Student: The target is an antibiotic biosynthesis monooxygenase from Sebaldella, possibly just one domain, with this sequence: MVVVTAKMFFNQGKLKEAENILKELIEKTNQEDGCIEYKSYLSNSSSDEIVIIEKWESQAHLDAHMKTKHFTELLPKIGEMCSKKTEISVYSPLI

The starting design is an 80-residue minibinder: YEEALREFRRFLERARSVGAEELARDVQDQIEAFKRGVREIREKYGEEEAREKIRKLTNFYEAVLVLLKARLRYILRQRQ

The two are predicted to dock like this:
């Protein structure tokens, strides 16, 4: 199992505009083979920040996710609404 | 843009040097997609607008590179 966190930082007021794009990304990603979990969370510690927490059955499933049309088309559109680059961390289960 | 592309090429050589051939092919594909995206932006927009869009596109591909680097670490860990 591979776990990914992706923190996104939106320009003021842009998160609301990005919600429909985020919804489509999440819906399509959850239909992918090997997607255990793909959910977005709003930060209560910082303004205009969200995190997407992802769980994939294997590294190969995450690799395939990166080739999907919804990854390559939707994420750049979301990125246009962000104030800085997305912060990505990748984890393996510890216990 | 130019720095991000250099980092991609450097990482491509690292993937090849350790025999991660599937990873290397995927890295090369991302390099070509990145270059194509920049070319398309430059063809469609004026200089000022293109510069901003290329910066945002570069941010996206820098995130892609982080994921590709993590994949290499996973591959190397599996060899032990």
């Amino acid at each position: 199992m591979v776990v990914v966190t992706a923190k996104m930082f939106f320009n003021q007021g842009k998160l609301k505009e990005a919600e429909n794009i985020l919804k489509e990304l999440i819906e399509k990603t959850n239909q992918e083979d090997g997607c255990i979990e793909y959910k977005s969370y709003l930060s209560n510690s910082s303004s205009d920040e969200i995190v997407i927490i992802e769980k994939w059955e294997s590294q190969a499933h995450l690799d395939a996710h990166m080739k999907t049309k919804h990854f390559t088309e939707l994420l750049p559109k979301i990125g246009e609404m962000c104030s800085k680059k997305t912060e990505i961390s990748v984890y393996s289960p510890l216990i | 843009y130019e720095e991000a592309l250099r980092e991609f090429r450097r990482f491509l050589e690292r993937a090849r040097s350790v025999g991660a051939e599937e990873l290397a092919r995927d890295v090369q594909d991302q390099i070509e997609a990145f270059k194509r995206g920049v070319r398309e932006i430059r063809e469609k927009y004026g200089e000022e607008e293109a510069r901003e869009k290329i910066r945002k596109l570069t941010n996206f591909y820098e995130a892609v590179l982080v994921l590709l680097k993590a994949r290499l670490r996973y591959i190397l860990r599996q060899r032990q």

How does it sit?

Tutor: Mostly along its third helix. Binder Phe60, Ala63, Val64, Val66, Leu67, Leu68 and Ala70 cover a hydrophobic patch that includes target Met66, Phe71, Leu75, Pro76, Ile88 and Val90. Around it, binder Asp26, Lys53, Glu62 and Arg71 form salt bridges with target Lys67, Glu80, Lys85 and Asp63, respectively. Every structure and binding effect here is computed, not measured.

Student: The first round puts leucine in place of binder Ala63, tryptophan in place of Tyr74 and glutamine in place of Arg77.

Tutor: Computed binding goes down sharply. Leu63 reaches beyond target Ile88 to Phe71 and Thr86, but binder Lys53 loses its salt bridge. The leucine may be too bulky, though the other replacements could contribute.

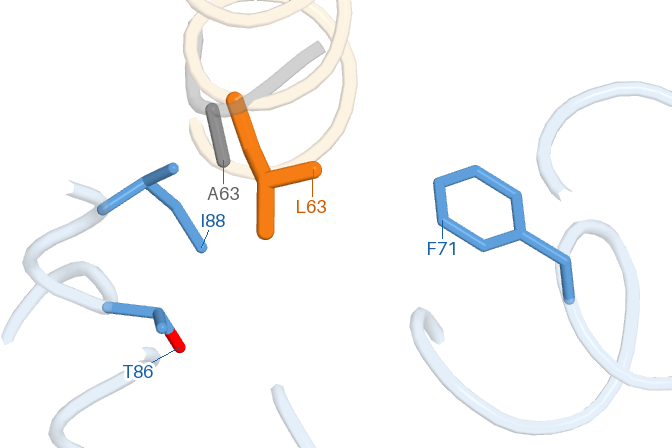
Leucine in place of Ala63 by target Phe71, Thr86 and Ile88, with the old side chain gray, the new orange and the target blue. These views use one predicted model apiece and draw its polar contacts as dashes; the description keeps to bonds found in a majority of the models.

Student: What about valine in place of Ala70, serine in place of Tyr74 and histidine in place of Arg77?

Tutor: That ranks lower. Val70 still meets target Val90 and Ser74 target Gln59, but binder Arg71 leaves Gln59. Losing the ring at 74 may loosen this end.

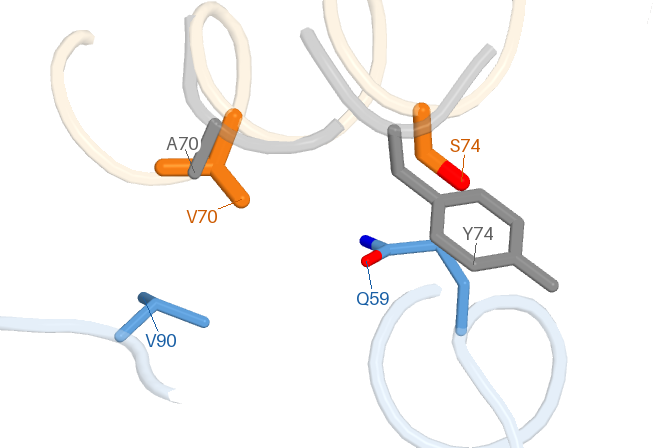
Valine in place of Ala70 and serine in place of Tyr74, with target Gln59 and Val90.

Student: Tyrosine in place of Phe60 and phenylalanine in place of Arg71?

Tutor: It ranks far lower, with no reliable placement on the target. Plausibly a hydroxyl suits the greasy surface around target Leu75 poorly, and phenylalanine cannot pair with target Asp63.

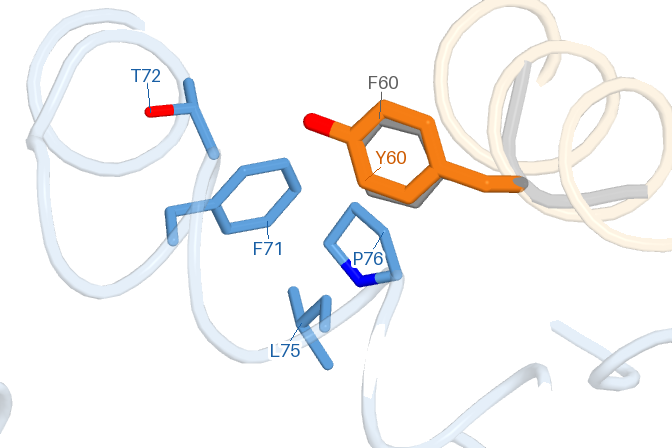
Tyrosine in place of Phe60, near target Phe71, Leu75 and Pro76.

Student: Next come arginine in place of Ala33, valine in place of Phe60 and phenylalanine in place of Leu65.

Tutor: Computed binding goes up, making this the parent sequence for subsequent replacements. Arg33 reaches target Thr72. Val60 gives up target Phe71 but keeps Leu75 and Pro76, while Phe65 has no lasting target contact. Binder Leu57 now meets target Pro76, and binder Leu67 target Val4, so the helix perhaps settles more snugly.

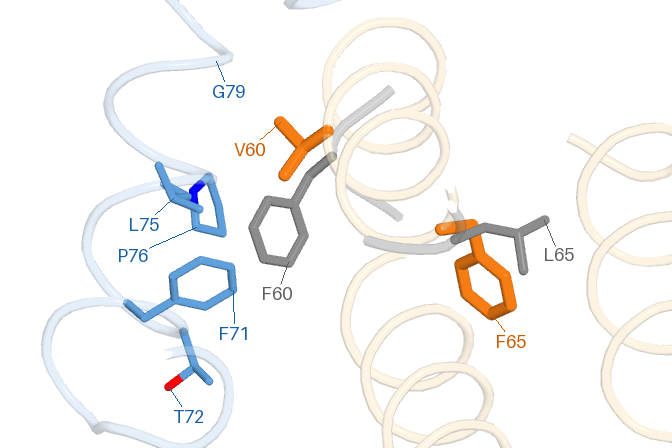
Valine in place of Phe60 and phenylalanine in place of Leu65, with target Phe71, Leu75 and Pro76.

Student: And phenylalanine in place of Lys56, with tyrosine in place of Leu67?

Tutor: The design ranks far lower and its position becomes uncertain. Lys56 lies against target Glu80 and hydrogen-bonds to the backbone of target Cys82, a bond phenylalanine's ring cannot make. Tyrosine may also crowd Leu67's spot among target Val4, Met66 and Ile88.

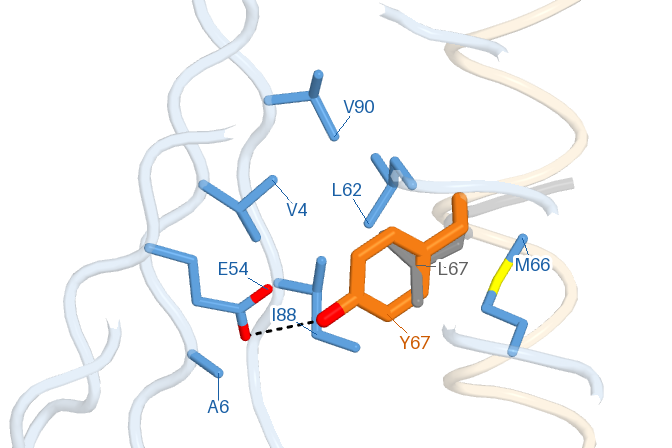
Tyrosine in place of Leu67, among target Val4, Met66 and Ile88.

Student: How about arginine in place of Lys56 and glycine in place of Leu68?

Tutor: Computed binding goes down. Arg56 stays positive, bonding to the backbone of target Glu80 instead. Gly68 loses the contact with target Met66, and glycine tends to destabilize helices, so it is a reasonable suspect.

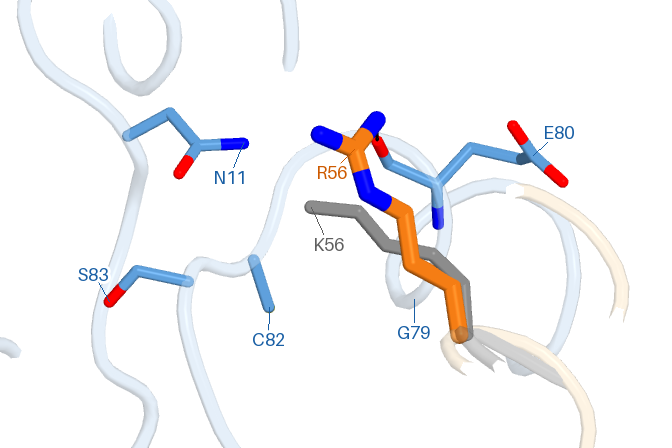
Arginine in place of Lys56, near target Glu80 and Cys82.

Student: Glutamate in place of Lys56 and asparagine in place of Arg71?

Tutor: This ranks far lower. Glu56 sets a negative charge against target Glu80 and loses the backbone bond, while Asn71 drops the salt bridge to target Asp63. Binder Asp26 also ends up near Asp63, so repulsion probably adds to the cost.

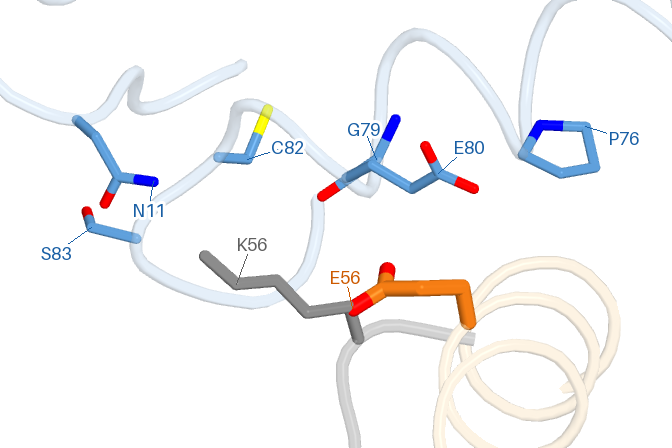
Glutamate in place of Lys56, near target Glu80 and Cys82.

Student: Suppose glutamate in place of Lys56 comes with alanine in place of Val60.

Tutor: Computed binding again goes down steeply, and no dependable arrangement emerges. Besides the likely charge clash, alanine offers less surface to target Leu75 and Pro76.

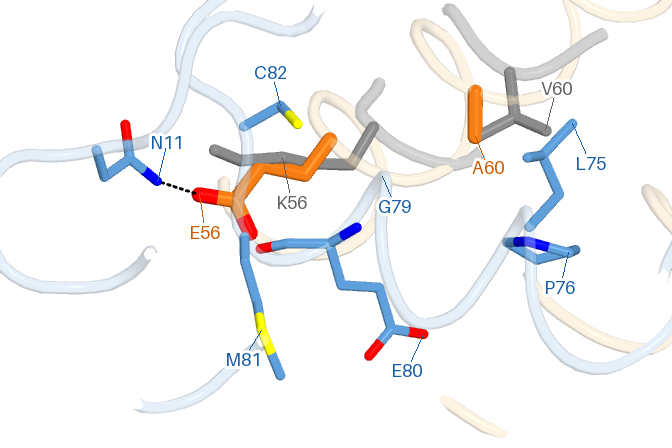
Glutamate in place of Lys56 and alanine in place of Val60, with target Leu75, Pro76 and Glu80.

Student: This round has glutamate in place of Arg6, aspartate in place of Gly46 and glycine in place of Lys56.

Tutor: It ranks far lower. Gly56 only grazes target Gly79 and Glu80, and the backbone bond is gone. Positions 6 and 46 stay off the target, which points toward Lys56, although they could affect the fold.

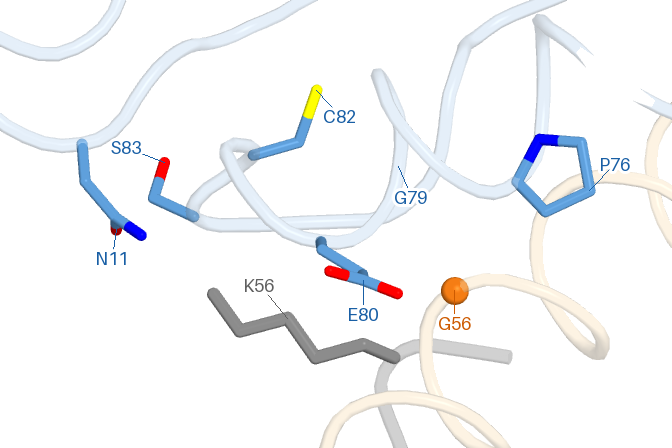
Glycine in place of Lys56, near target Gly79 and Glu80.

Student: What of glutamine in place of Asp26, isoleucine in place of Val66 and phenylalanine in place of Tyr74?

Tutor: Computed binding goes down a long way, leaving no trustworthy model of the complex. Neutral glutamine cannot keep the salt bridge to target Lys67, and isoleucine adds bulk against target Ile88. Either might matter.

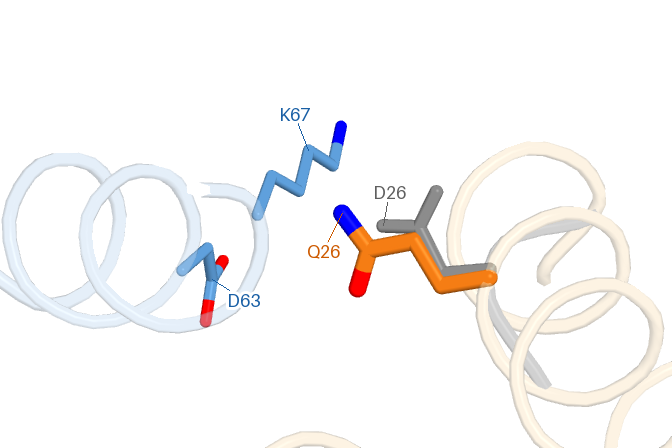
Glutamine in place of Asp26, laid onto the parent's pose near target Asp63 and Lys67.

Student: Alanine in place of Lys53 and methionine in place of Glu62?

Tutor: The pair ranks lower. Ala53 forfeits the salt bridge to target Glu80, and Met62 touches target Lys85 without offering an opposite charge. The rim seems to benefit from complementary charges.

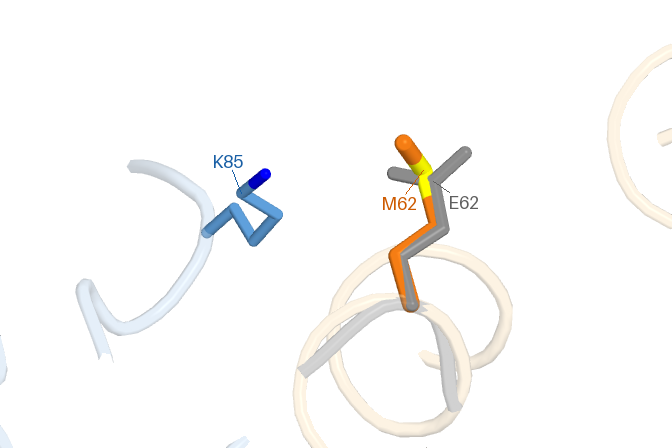
Methionine in place of Glu62, beside target Lys85.

Student: What happens with alanine in place of Arg33 and phenylalanine in place of Val60?

Tutor: Computed binding goes down. Phe60 regains target Phe71, but the contact with target Thr72 disappears, and binder Lys53 and Leu57 lose their partners. This restores two starting residues while keeping Phe65, suggesting that the earlier gain needs Arg33, Val60 or both.

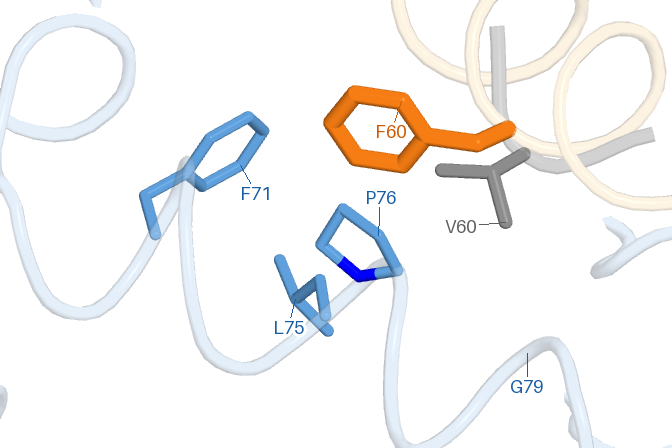
Phenylalanine in place of Val60, by target Phe71, Leu75 and Pro76.

Student: Now tyrosine in place of Arg33, arginine in place of Lys56 and serine in place of Leu57.

Tutor: That ranks far lower. Tyr33 keeps target Thr72 and Arg56 bonds to the backbone of target Glu80, but small, polar Ser57 lets go of target Pro76. That lost hydrophobic contact may matter, though arginine at 56 is common to both this decline and an earlier one.

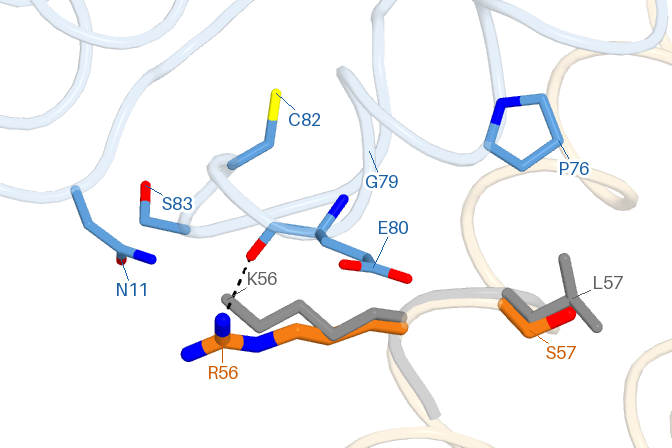
Arginine in place of Lys56 and serine in place of Leu57, with target Pro76 and Glu80.

Student: Phenylalanine in place of Asp26, glutamate in place of Arg33 and alanine in place of Val60?

Tutor: Computed binding goes down heavily, with no convincing fit. The replacements remove the charge facing target Lys67, reverse the one by target Thr72 and shrink the side chain on target Leu75. Their effects cannot be separated.

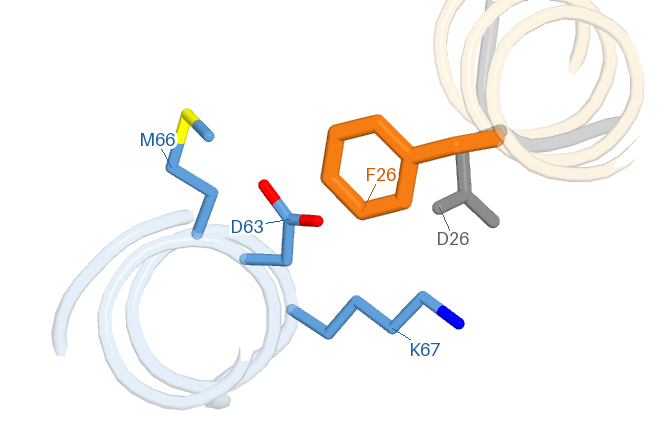
Phenylalanine in place of Asp26, near target Asp63, Met66 and Lys67.

Student: And phenylalanine in place of Gln30 with tyrosine in place of Leu68?

Tutor: It ranks far higher and becomes the parent sequence. Tyr68 rests on target Met66 as leucine does, while Phe30 loses glutamine's faint touch there. Binder Asp26 now also nestles against target Lys67, and binder Ala63 against target Thr86. Aromatic rings pair well with methionine, and these two might brace the binder's helices, but the contacts hardly explain so large a gain.

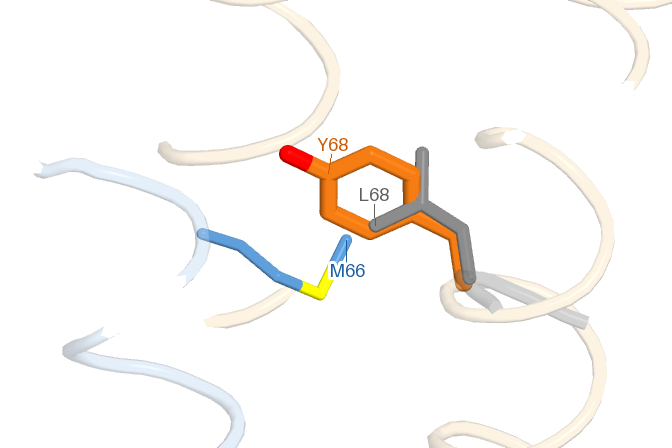
Tyrosine in place of Leu68, against target Met66.

Student: How do aspartate in place of Glu2, arginine in place of Glu52 and phenylalanine in place of Tyr74 fare?

Tutor: Computed binding is essentially unchanged, so the parent sequence stays. Phe74 keeps the contact with target Gln59, the other two stay off the target, and binder Lys56 no longer leans on target Glu80. The tyrosine hydroxyl looks dispensable.

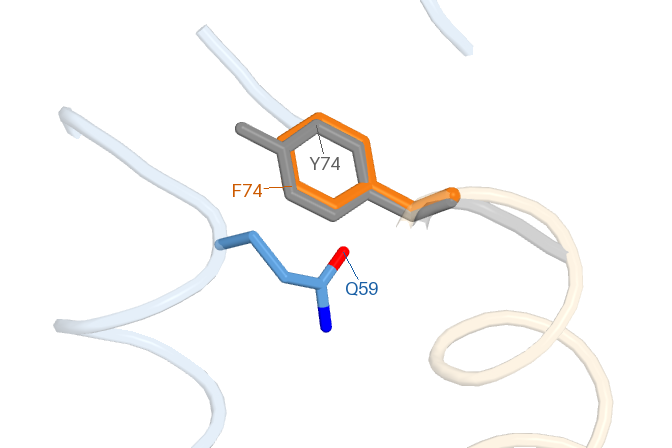
Phenylalanine in place of Tyr74, beside target Gln59.

Student: Then serine in place of Tyr1, with phenylalanine in place of Tyr74?

Tutor: This ranks higher and takes over as the parent sequence. Phe74 again lies on target Gln59, and position 1 has no stable target contact before or after. The contacts leave the gain unexplained, and neither replacement can claim it alone.

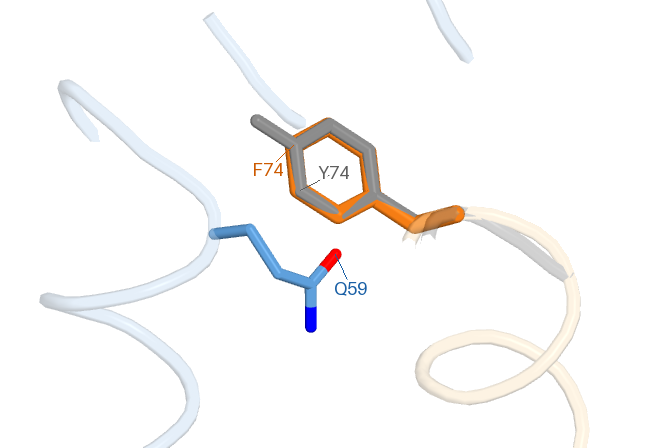
Phenylalanine in place of Tyr74, next to target Gln59.

Student: Asparagine in place of Arg33 and valine in place of Ala63?

Tutor: Computed binding goes down markedly. Asn33 no longer reaches target Thr72. Val63 adds target Lys85 to its neighbors, yet binder Lys53 loses its salt bridge to target Glu80. As with leucine, extra bulk at 63 may shift the helix.

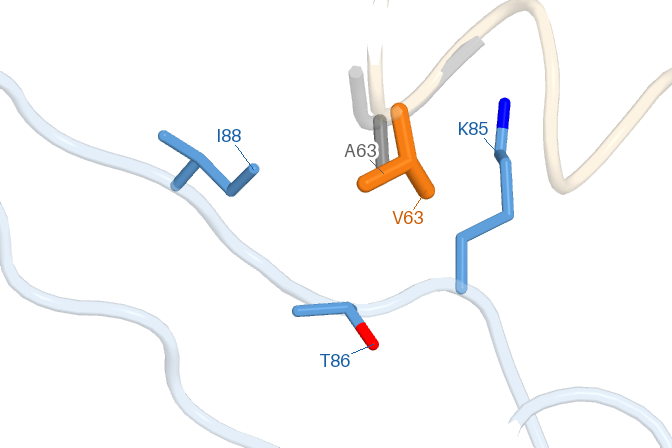
Valine in place of Ala63, by target Lys85, Thr86 and Ile88.

Student: Valine in place of Leu67 and isoleucine in place of Arg71?

Tutor: The design ranks lower. Shorter Val67 keeps target Met66 and picks up target Leu62, but loses Val4 and Ile88. Ile71 touches target Asp63 without a salt bridge. Both reach and charge probably count.

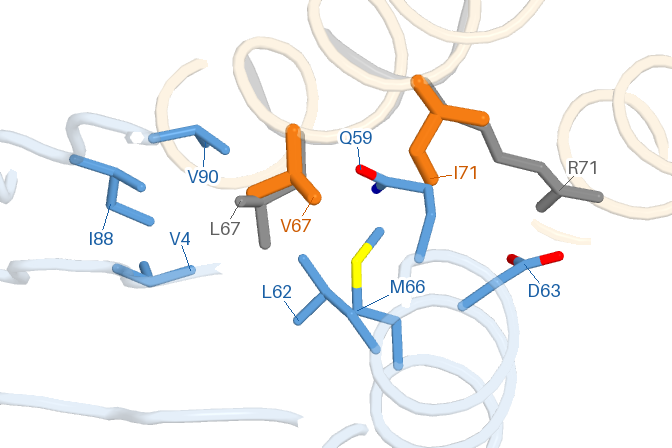
Valine in place of Leu67 and isoleucine in place of Arg71, with target Val4, Asp63, Met66 and Ile88.

Student: Which design is best overall?

Tutor: The one carrying Ser1, Phe30, Arg33, Val60, Phe65, Tyr68 and Phe74. It ranks far higher than the start and has a confidently predicted interface: SEEALREFRRFLERARSVGAEELARDVQDFIERFKRGVREIREKYGEEEAREKIRKLTNVYEAVFVLYKARLRFILRQRQ

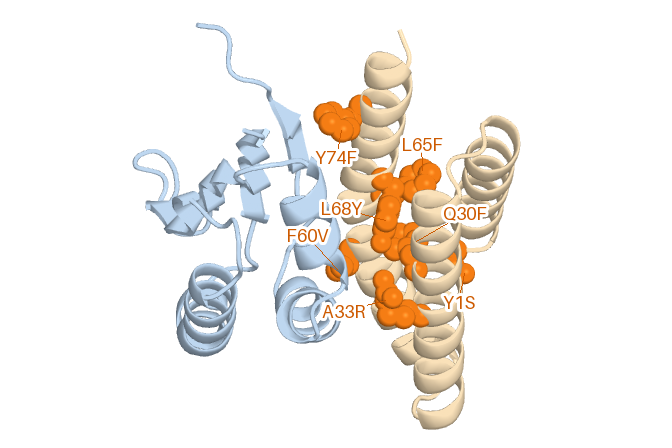
The final complex, with the target pale blue, the binder pale orange and side chains differing from the start as orange spheres.

Student: What does this target want from a binder?

Tutor: The predictions favor a helix with closely fitted hydrophobic side chains. Binder Leu57 and Val60 cover target Pro76, with Val60 also on Leu75. Binder Val64 meets target Phe71, a small Ala63 fits against target Thr86 and Ile88, and binder Leu67 spans target Val4, Met66 and Ile88. Rings suit binder 68, on target Met66, and binder 74, on target Gln59.

Around that center, they favor complementary charges: binder Lys53 and Lys56 by target Glu80, binder Glu62 by target Lys85, binder Arg71 by target Asp63 and binder Asp26 by target Lys67. Binder Arg33 supplies the reach to target Thr72.

They disfavor removing or reversing those charges, enlarging Ala63, swapping Leu67 for tyrosine or valine, and shrinking binder 57, 60 or 68. Since the replacements come in groups, each preference for a single position remains an inference.